Biochemist: Which surface of the target does the binder cover? The target is an ArsR family transcriptional regulator from Actinoplanes xinjiangensis, and the binder is a nanobody, numbered sequentially rather than by an antibody scheme.

Target sequence: MPELDTAFAALGDPVRRALVTRLSRGDATVGELAEPFGLTQQAISHHIGVLRRSGLIEQRREGTRRPCRLRVDRLSQLGTWIDEQRQAWDDRLDTLDRHLTDGETPR

Starting nanobody: QVQLQESGGGLVQAGGSLRLSCAASGNSFDIDTIGWYRQAPGKEREFVAAIILGDYTNYADSVKGRFTISRDNAKNTVYLQMNSLKPEDTAVYYCASIVSDYWGQGTQVTVSS

Predicted starting complex, target first:
């Protein structure tokens, strides 16, 4: 759970959320990301650094390029944690509801 | 299928104003993150302005204070208000989804001196 804090914090910024959305459609270098966002390569590199330290993206050398790639497994972990909290709450309400509707069942 | 369509271009004298529109067609197109770009003859396409997730805006230095990007969710449309136009603003203007590969066809803006 400690690593969830850094991932959620990284997604608190709208530019970083848009970068994640862009990378969900395909890999891109810092240079390829900078122009469409109207940001310098230095600014994009900073955002990419935050995303990389949070585990949401990775970079690796591919020839002369260093594309950024979304860690879909890491993003899925965030979604799973959210779904688990919602499901646990729904399950408790369902159990309570069954007990309330079945409270007079003969033994 | 989602498509983007620019409109509002035209001929205007220096110092004038135009408002460009970027309308999305399709049932589920998300106009939250839209950029405007321009390309003058013989030059590379350049960034003009962006609206990111419907709220955060960013502008090229050359247009700051003169251009304003905004969104009307009810009309599924992004606008670029261009004031104090200069001859160097003459270009074909394109809107595009920053986070996807959907581009408009472009609209010509010509600013006469």

Structural biologist: It covers a helical stretch from P14 to R25 and a neighbouring patch formed by P36, F37 and G38, a largely nonpolar surface interspersed with arginines. Every structure and binding effect here is a model's prediction, not an experimental finding.

The binder's CDR2 puts I52 against the target's V15 and F37, L53 against P14 and R17, and Y56 against V15, while N58 hydrogen bonds to the backbone of F37 and G38. In CDR3, I98 rests on the target's P36 and F37, and V99 lies against A18, T21 and R22, its backbone hydrogen bonding to R25. From the framework, Y37 hydrogen bonds to the target's P36 backbone, and F47 covers F37 and G38.

Biochemist: Each trial edits the best binder so far, the parent. Does S to I at position 100 outperform the starting design at binding?

Structural biologist: No, they are predicted to perform alike. This CDR3 serine only grazes the target's R25, whereas isoleucine settles against it. The binder's D30 also gains a salt bridge to R25, but its V99 loses the target's A18. Gains and losses may cancel, and the parent stays.

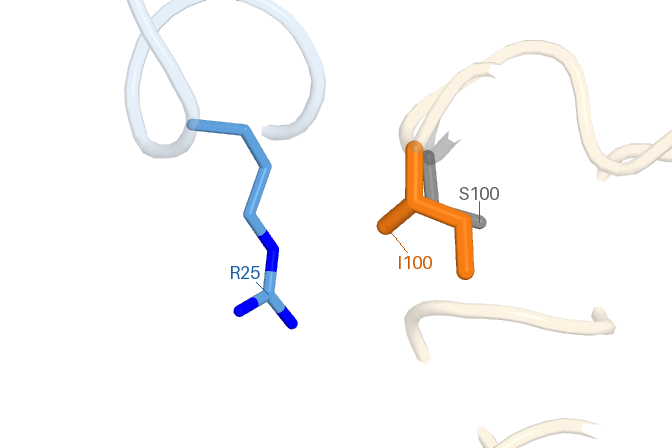
S to I at position 100 beside R25, with the old side chain gray, the new one orange and the target's residues blue. Here and below, any dashes link polar atoms that lie close in one sampled model; the text goes by what most predictions agree on, which may be fewer bonds.

Biochemist: Do D to E at position 30, D to L at position 32 and T to L at position 57 together compromise recognition?

Structural biologist: No, predicted recognition is unaffected. In CDR1, E30 forms a salt bridge to the target's R25 that the parent's aspartate lacks, while positions 32 and 57 make no lasting contact before or after. An exposed charge pair may earn little, since water already solvates both partners. The edits are dropped.

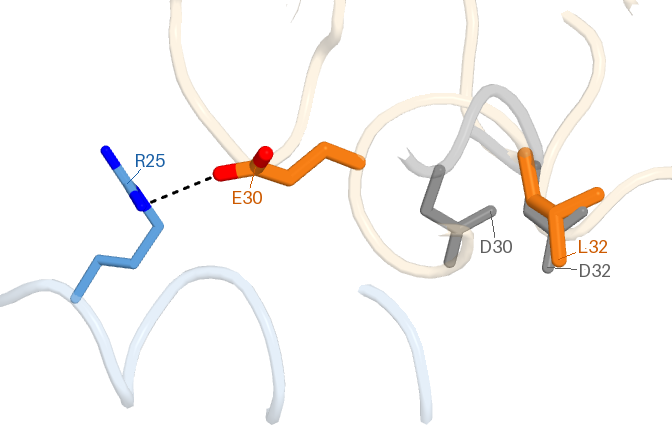
D to E at position 30 and D to L at position 32, with the target's R25.

Biochemist: Should V to A at position 99 be considered a downgrade?

Structural biologist: Yes, a predicted downgrade, and the variant has no reliable pose. Valine lies against the target's A18, T21 and R22. Alanine is probably too small to cover that stretch of helix, so valine stays.

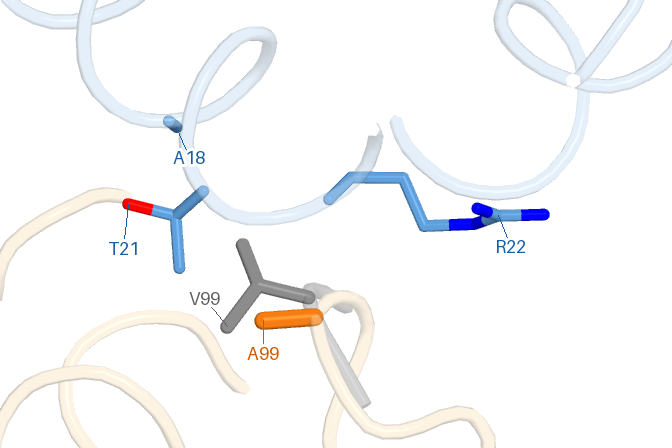
V to A at position 99, with the target's A18, T21 and R22.

Biochemist: Would F to A at position 29 be preferred for engaging the target?

Structural biologist: Yes, it is predicted to bind better and becomes the parent. The CDR1 phenylalanine has no stable contact, while alanine brushes the target's T21 and R25. The binder's D30 gains its salt bridge to R25, and V99 loses A18. Those same shifts bring no benefit in the first trial, so the contacts don't fully explain this one. Perhaps removing the ring lets the loop sit more comfortably.

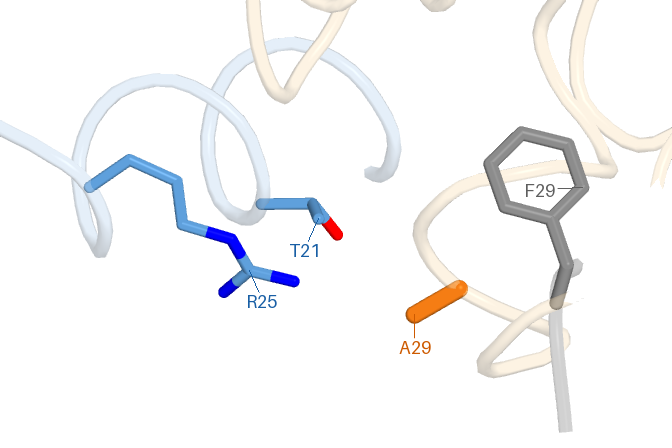
F to A at position 29 near the target's T21 and R25, with the old binder laid onto the new pose.

Biochemist: Help me understand the combined effect of A to P at position 29, L to F at position 53 and S to L at position 100.

Structural biologist: Predicted recognition looks essentially the same. The binder's F53 keeps leucine's contacts with the target's P14 and R17 and adds A18, which V99 also regains. L100 skims T21 as well as R25. However, P29 loses alanine's light contacts, and the D30 salt bridge goes. The extra nonpolar contact brings no net benefit in this combination, so the parent stands.

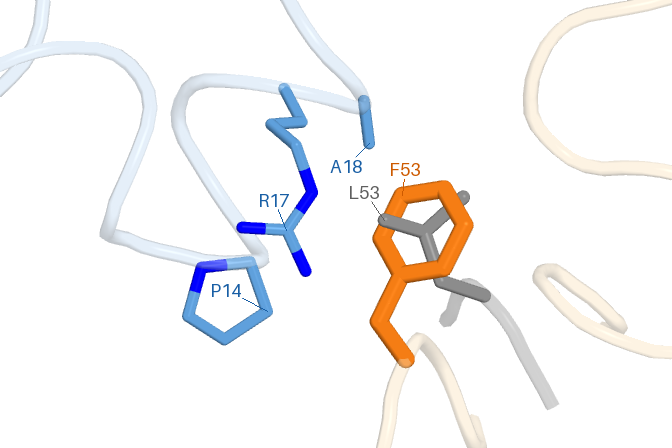
L to F at position 53, with the target's P14, R17 and A18.

Biochemist: Does L to D at position 53 outperform the parent?

Structural biologist: Yes, it outperforms in the predictions and is carried forward. Like leucine, aspartate sits against the target's P14 and R17, but it also forms a salt bridge with that arginine. The binder's V99 regains A18 too. Adding a complementary charge without giving up the packing is the likely advantage.

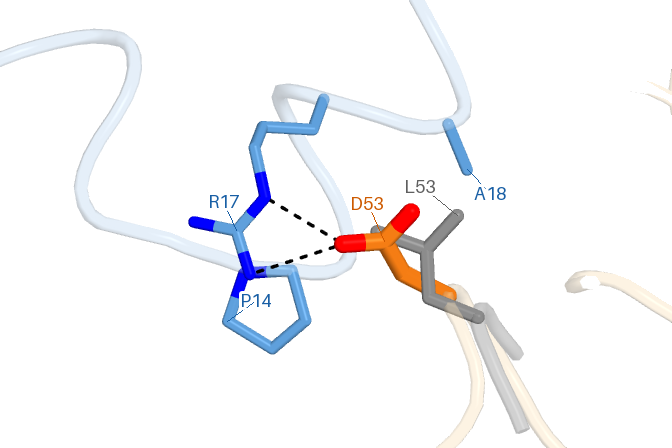
L to D at position 53, with the target's P14, R17 and A18.

Biochemist: Does S to P at position 28 compromise recognition?

Structural biologist: No, modelled recognition is unaffected. Neither residue holds a contact with the target, and any stiffening of CDR1 by proline brings no evident benefit. Serine stays.

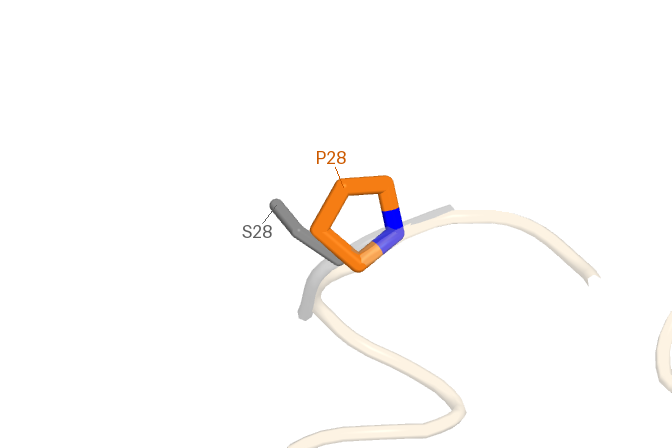
S to P at position 28, with no target residue close enough to draw.

Biochemist: Is D to L at position 32, on its own, a downgrade?

Structural biologist: No, it is predicted to be a lateral move, and the parent is unchanged. Neither side chain engages the target, which probably explains why losing the charge matters so little.

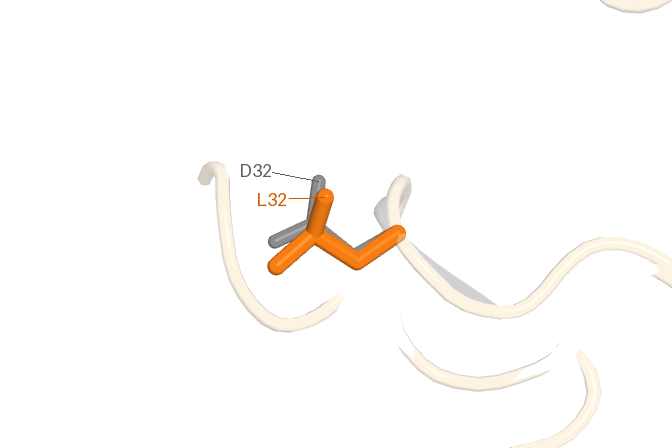
D to L at position 32, with no target residue near enough to show.

Biochemist: Would I to T at position 31 be preferred over the parent?

Structural biologist: No, neither is expected to bind better. Threonine is smaller and more polar, but this CDR1 position has no persistent target contact either way. Isoleucine remains.

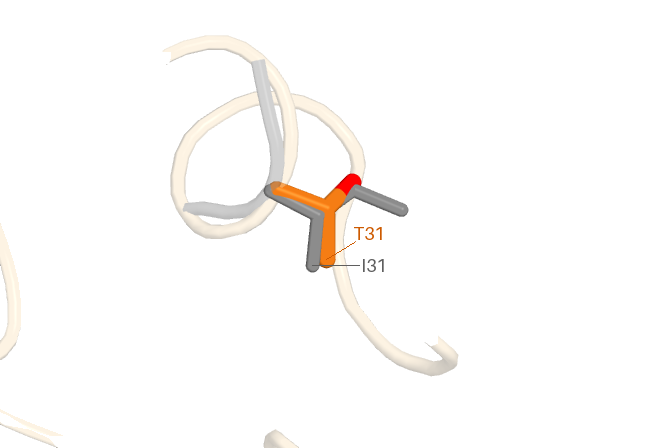
I to T at position 31, with no target residue within drawing range.

Biochemist: I wonder how I to M at position 98 affects recognition.

Structural biologist: Predicted recognition suffers badly, so the edit is discarded. Isoleucine rests on the target's P36 and F37, while methionine keeps only F37. Both are hydrophobic, which points to shape: a flexible, unbranched chain seems a poor substitute for one that branches close to the backbone.

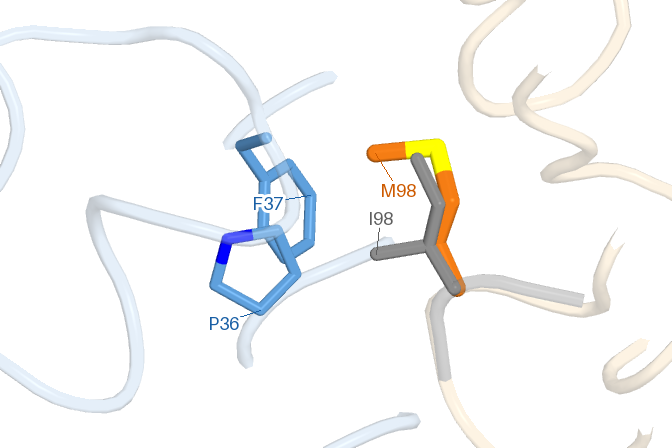
I to M at position 98, with the target's P36 and F37.

Biochemist: Does I to V at position 98 outperform the parent?

Structural biologist: No, they are predicted to perform alike, and isoleucine stays. Valine is shorter but shares the beta branch, and it retains the target's P36 and F37. That supports the idea that branching matters more here than length.

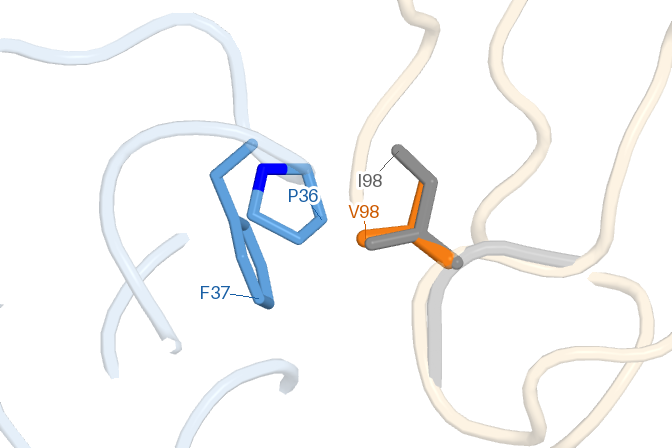
I to V at position 98, with the target's P36 and F37.

Biochemist: Do A to Q at position 29, N to I at position 58 and V to M at position 99 compromise recognition?

Structural biologist: Yes, predicted recognition is severely compromised, with no trustworthy pose, and none is kept. The binder's I58 cannot make asparagine's side-chain hydrogen bonds to the target backbone at F37 and G38. M99 puts a longer chain where valine meets A18, T21 and R22, and Q29 adds bulk where alanine just reaches T21. The blame can't be assigned to any one edit.

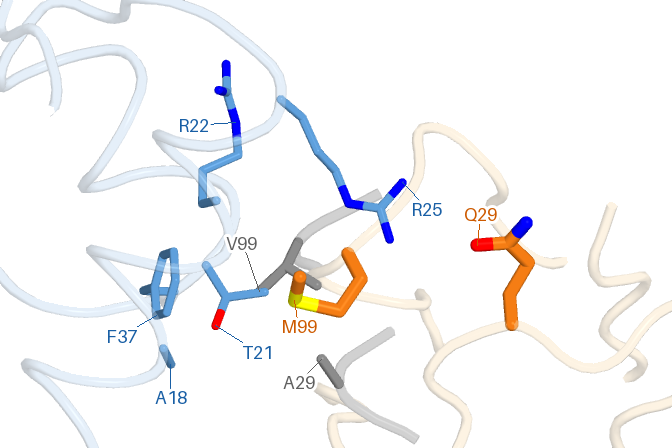
V to M at position 99 and A to Q at position 29, with the target's A18, T21, R22, R25 and F37.

Biochemist: Should D to E at position 53, V to L at position 99 and S to T at position 100 count as a downgrade?

Structural biologist: Yes, a downgrade in the predictions, so the parent holds. The binder's E53 keeps the target's P14 and the R17 salt bridge, but trades packing against R17 for A18. L99 keeps T21 and R22 while losing A18. T100, like serine, only grazes R25, and the D30 salt bridge disappears. A poorer fit at position 99 is plausible, though not isolated here.

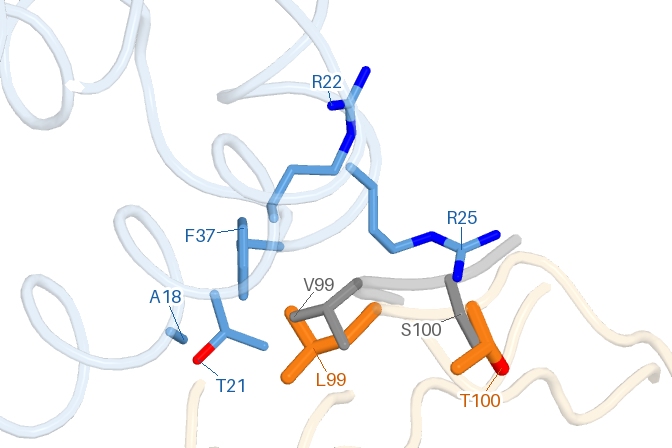
V to L at position 99 and S to T at position 100, with the target's A18, T21, R22, R25 and F37.

Biochemist: Would V to S at position 99 be preferred for engaging the target?

Structural biologist: No, the parent is predicted to bind better and is retained. Serine holds the target's T21 but loses A18 and R22. Smaller residues fare worse here, as do the combinations carrying larger ones, suggesting that valine's compact, nonpolar shape matches this spot.

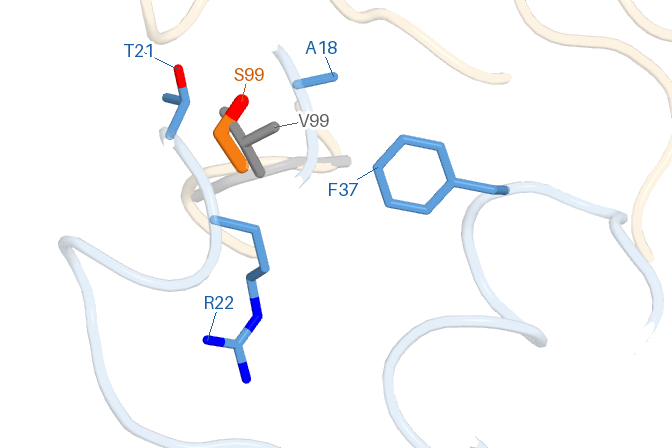
V to S at position 99, with the target's A18, T21, R22 and F37.

Biochemist: What does N to D at position 58 do to recognition?

Structural biologist: Predicted recognition suffers greatly, and no dependable pose emerges. Asparagine hydrogen bonds to the target backbone at F37 and G38. Aspartate is nearly the same shape but, like isoleucine, has no side-chain hydrogen to donate, and its charge may be repelled by backbone carbonyls. The amide seems essential, and it stays.

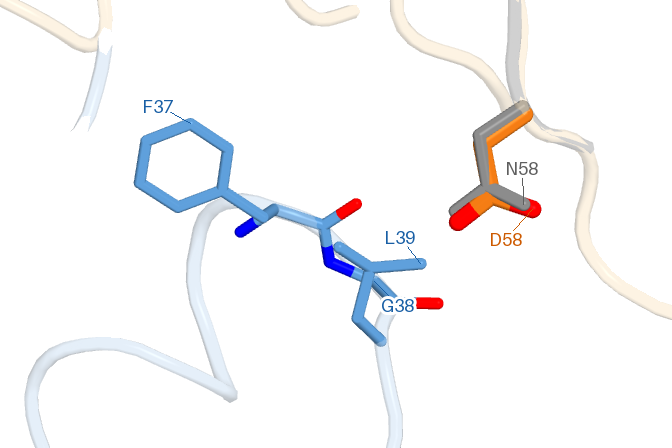
N to D at position 58 beside the target's F37, G38 and L39, with the variant laid onto the earlier design's pose.

Biochemist: Does the variant with D to L at position 32, D to E at position 55 and T to L at position 57 outperform the parent?

Structural biologist: Yes, it is predicted to outperform, and all three edits enter the parent. In CDR2, D55 has no stable contact, but the longer glutamate lies against the target's P14 and forms a salt bridge with R17. Positions 32 and 57 still don't engage the target. Glutamate's reach is the likeliest explanation, since L32 alone is neutral, but no trial separates E55 from L57.

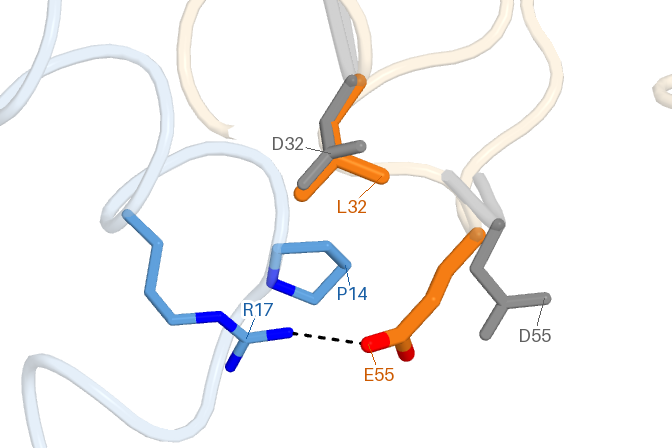
D to E at position 55 and D to L at position 32, with the target's P14 and R17.

Biochemist: Does T to S at position 33 compromise recognition?

Structural biologist: No, computed recognition is unaffected. This CDR1 threonine lightly touches the target's A18 and F37, and serine, lacking the methyl group, brushes only A18. Such a glancing contact apparently contributes little. The parent is kept.

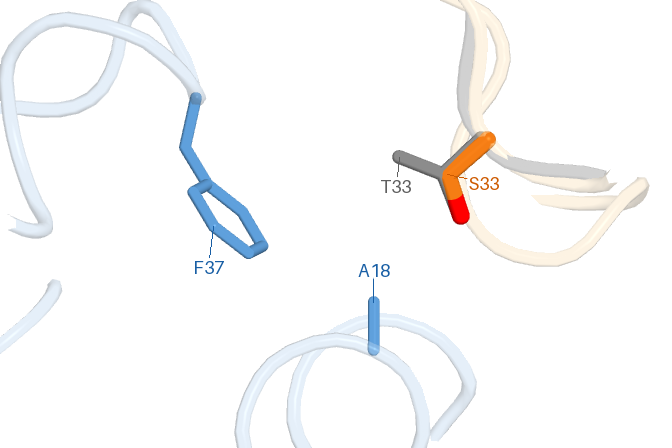
T to S at position 33, with the target's A18 and F37.

Biochemist: Which design comes out best overall?

Structural biologist: The one carrying F to A at position 29, D to L at position 32, L to D at position 53, D to E at position 55 and T to L at position 57. It is predicted to bind far better than the starting design, with a confidently modelled interface.

Final nanobody: QVQLQESGGGLVQAGGSLRLSCAASGNSADILTIGWYRQAPGKEREFVAAIIDGEYLNYADSVKGRFTISRDNAKNTVYLQMNSLKPEDTAVYYCASIVSDYWGQGTQVTVSS

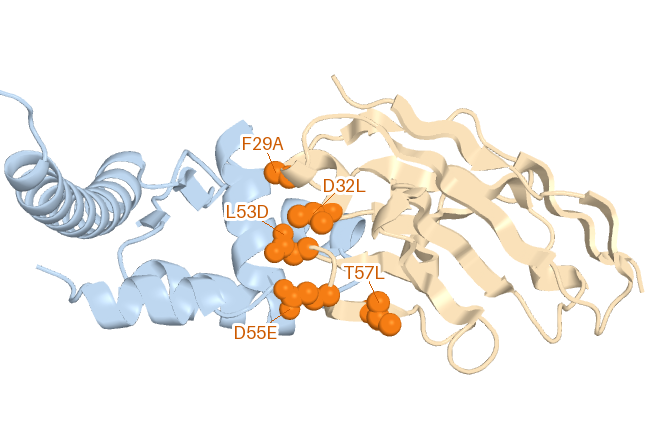
The whole final complex, with the target pale blue, the binder pale orange and side chains that differ from the start as orange spheres.

Biochemist: So what does this target want from a binder?

Structural biologist: The predictions favor compact, beta-branched hydrophobic residues in CDR3: isoleucine or valine at position 98 against the target's P36 and F37, and valine at position 99 against A18, T21 and R22. They favor asparagine at position 58 for the target backbone at F37 and G38. The binder's Y37, F47, I52 and Y56 complete this core, though no trial varies them.

Around it, they favor acidic residues facing the target's R17, with aspartate at position 53 and probably glutamate at position 55, and alanine over phenylalanine at position 29. The binder's D30 pairs with the target's R25, but that bridge does not reliably bring a gain. Positions 28, 31, 32 and 33 tolerate the edits tried. The things to avoid are methionine at position 98, losing the amide at position 58, and shrinking, or possibly enlarging, the valine at position 99.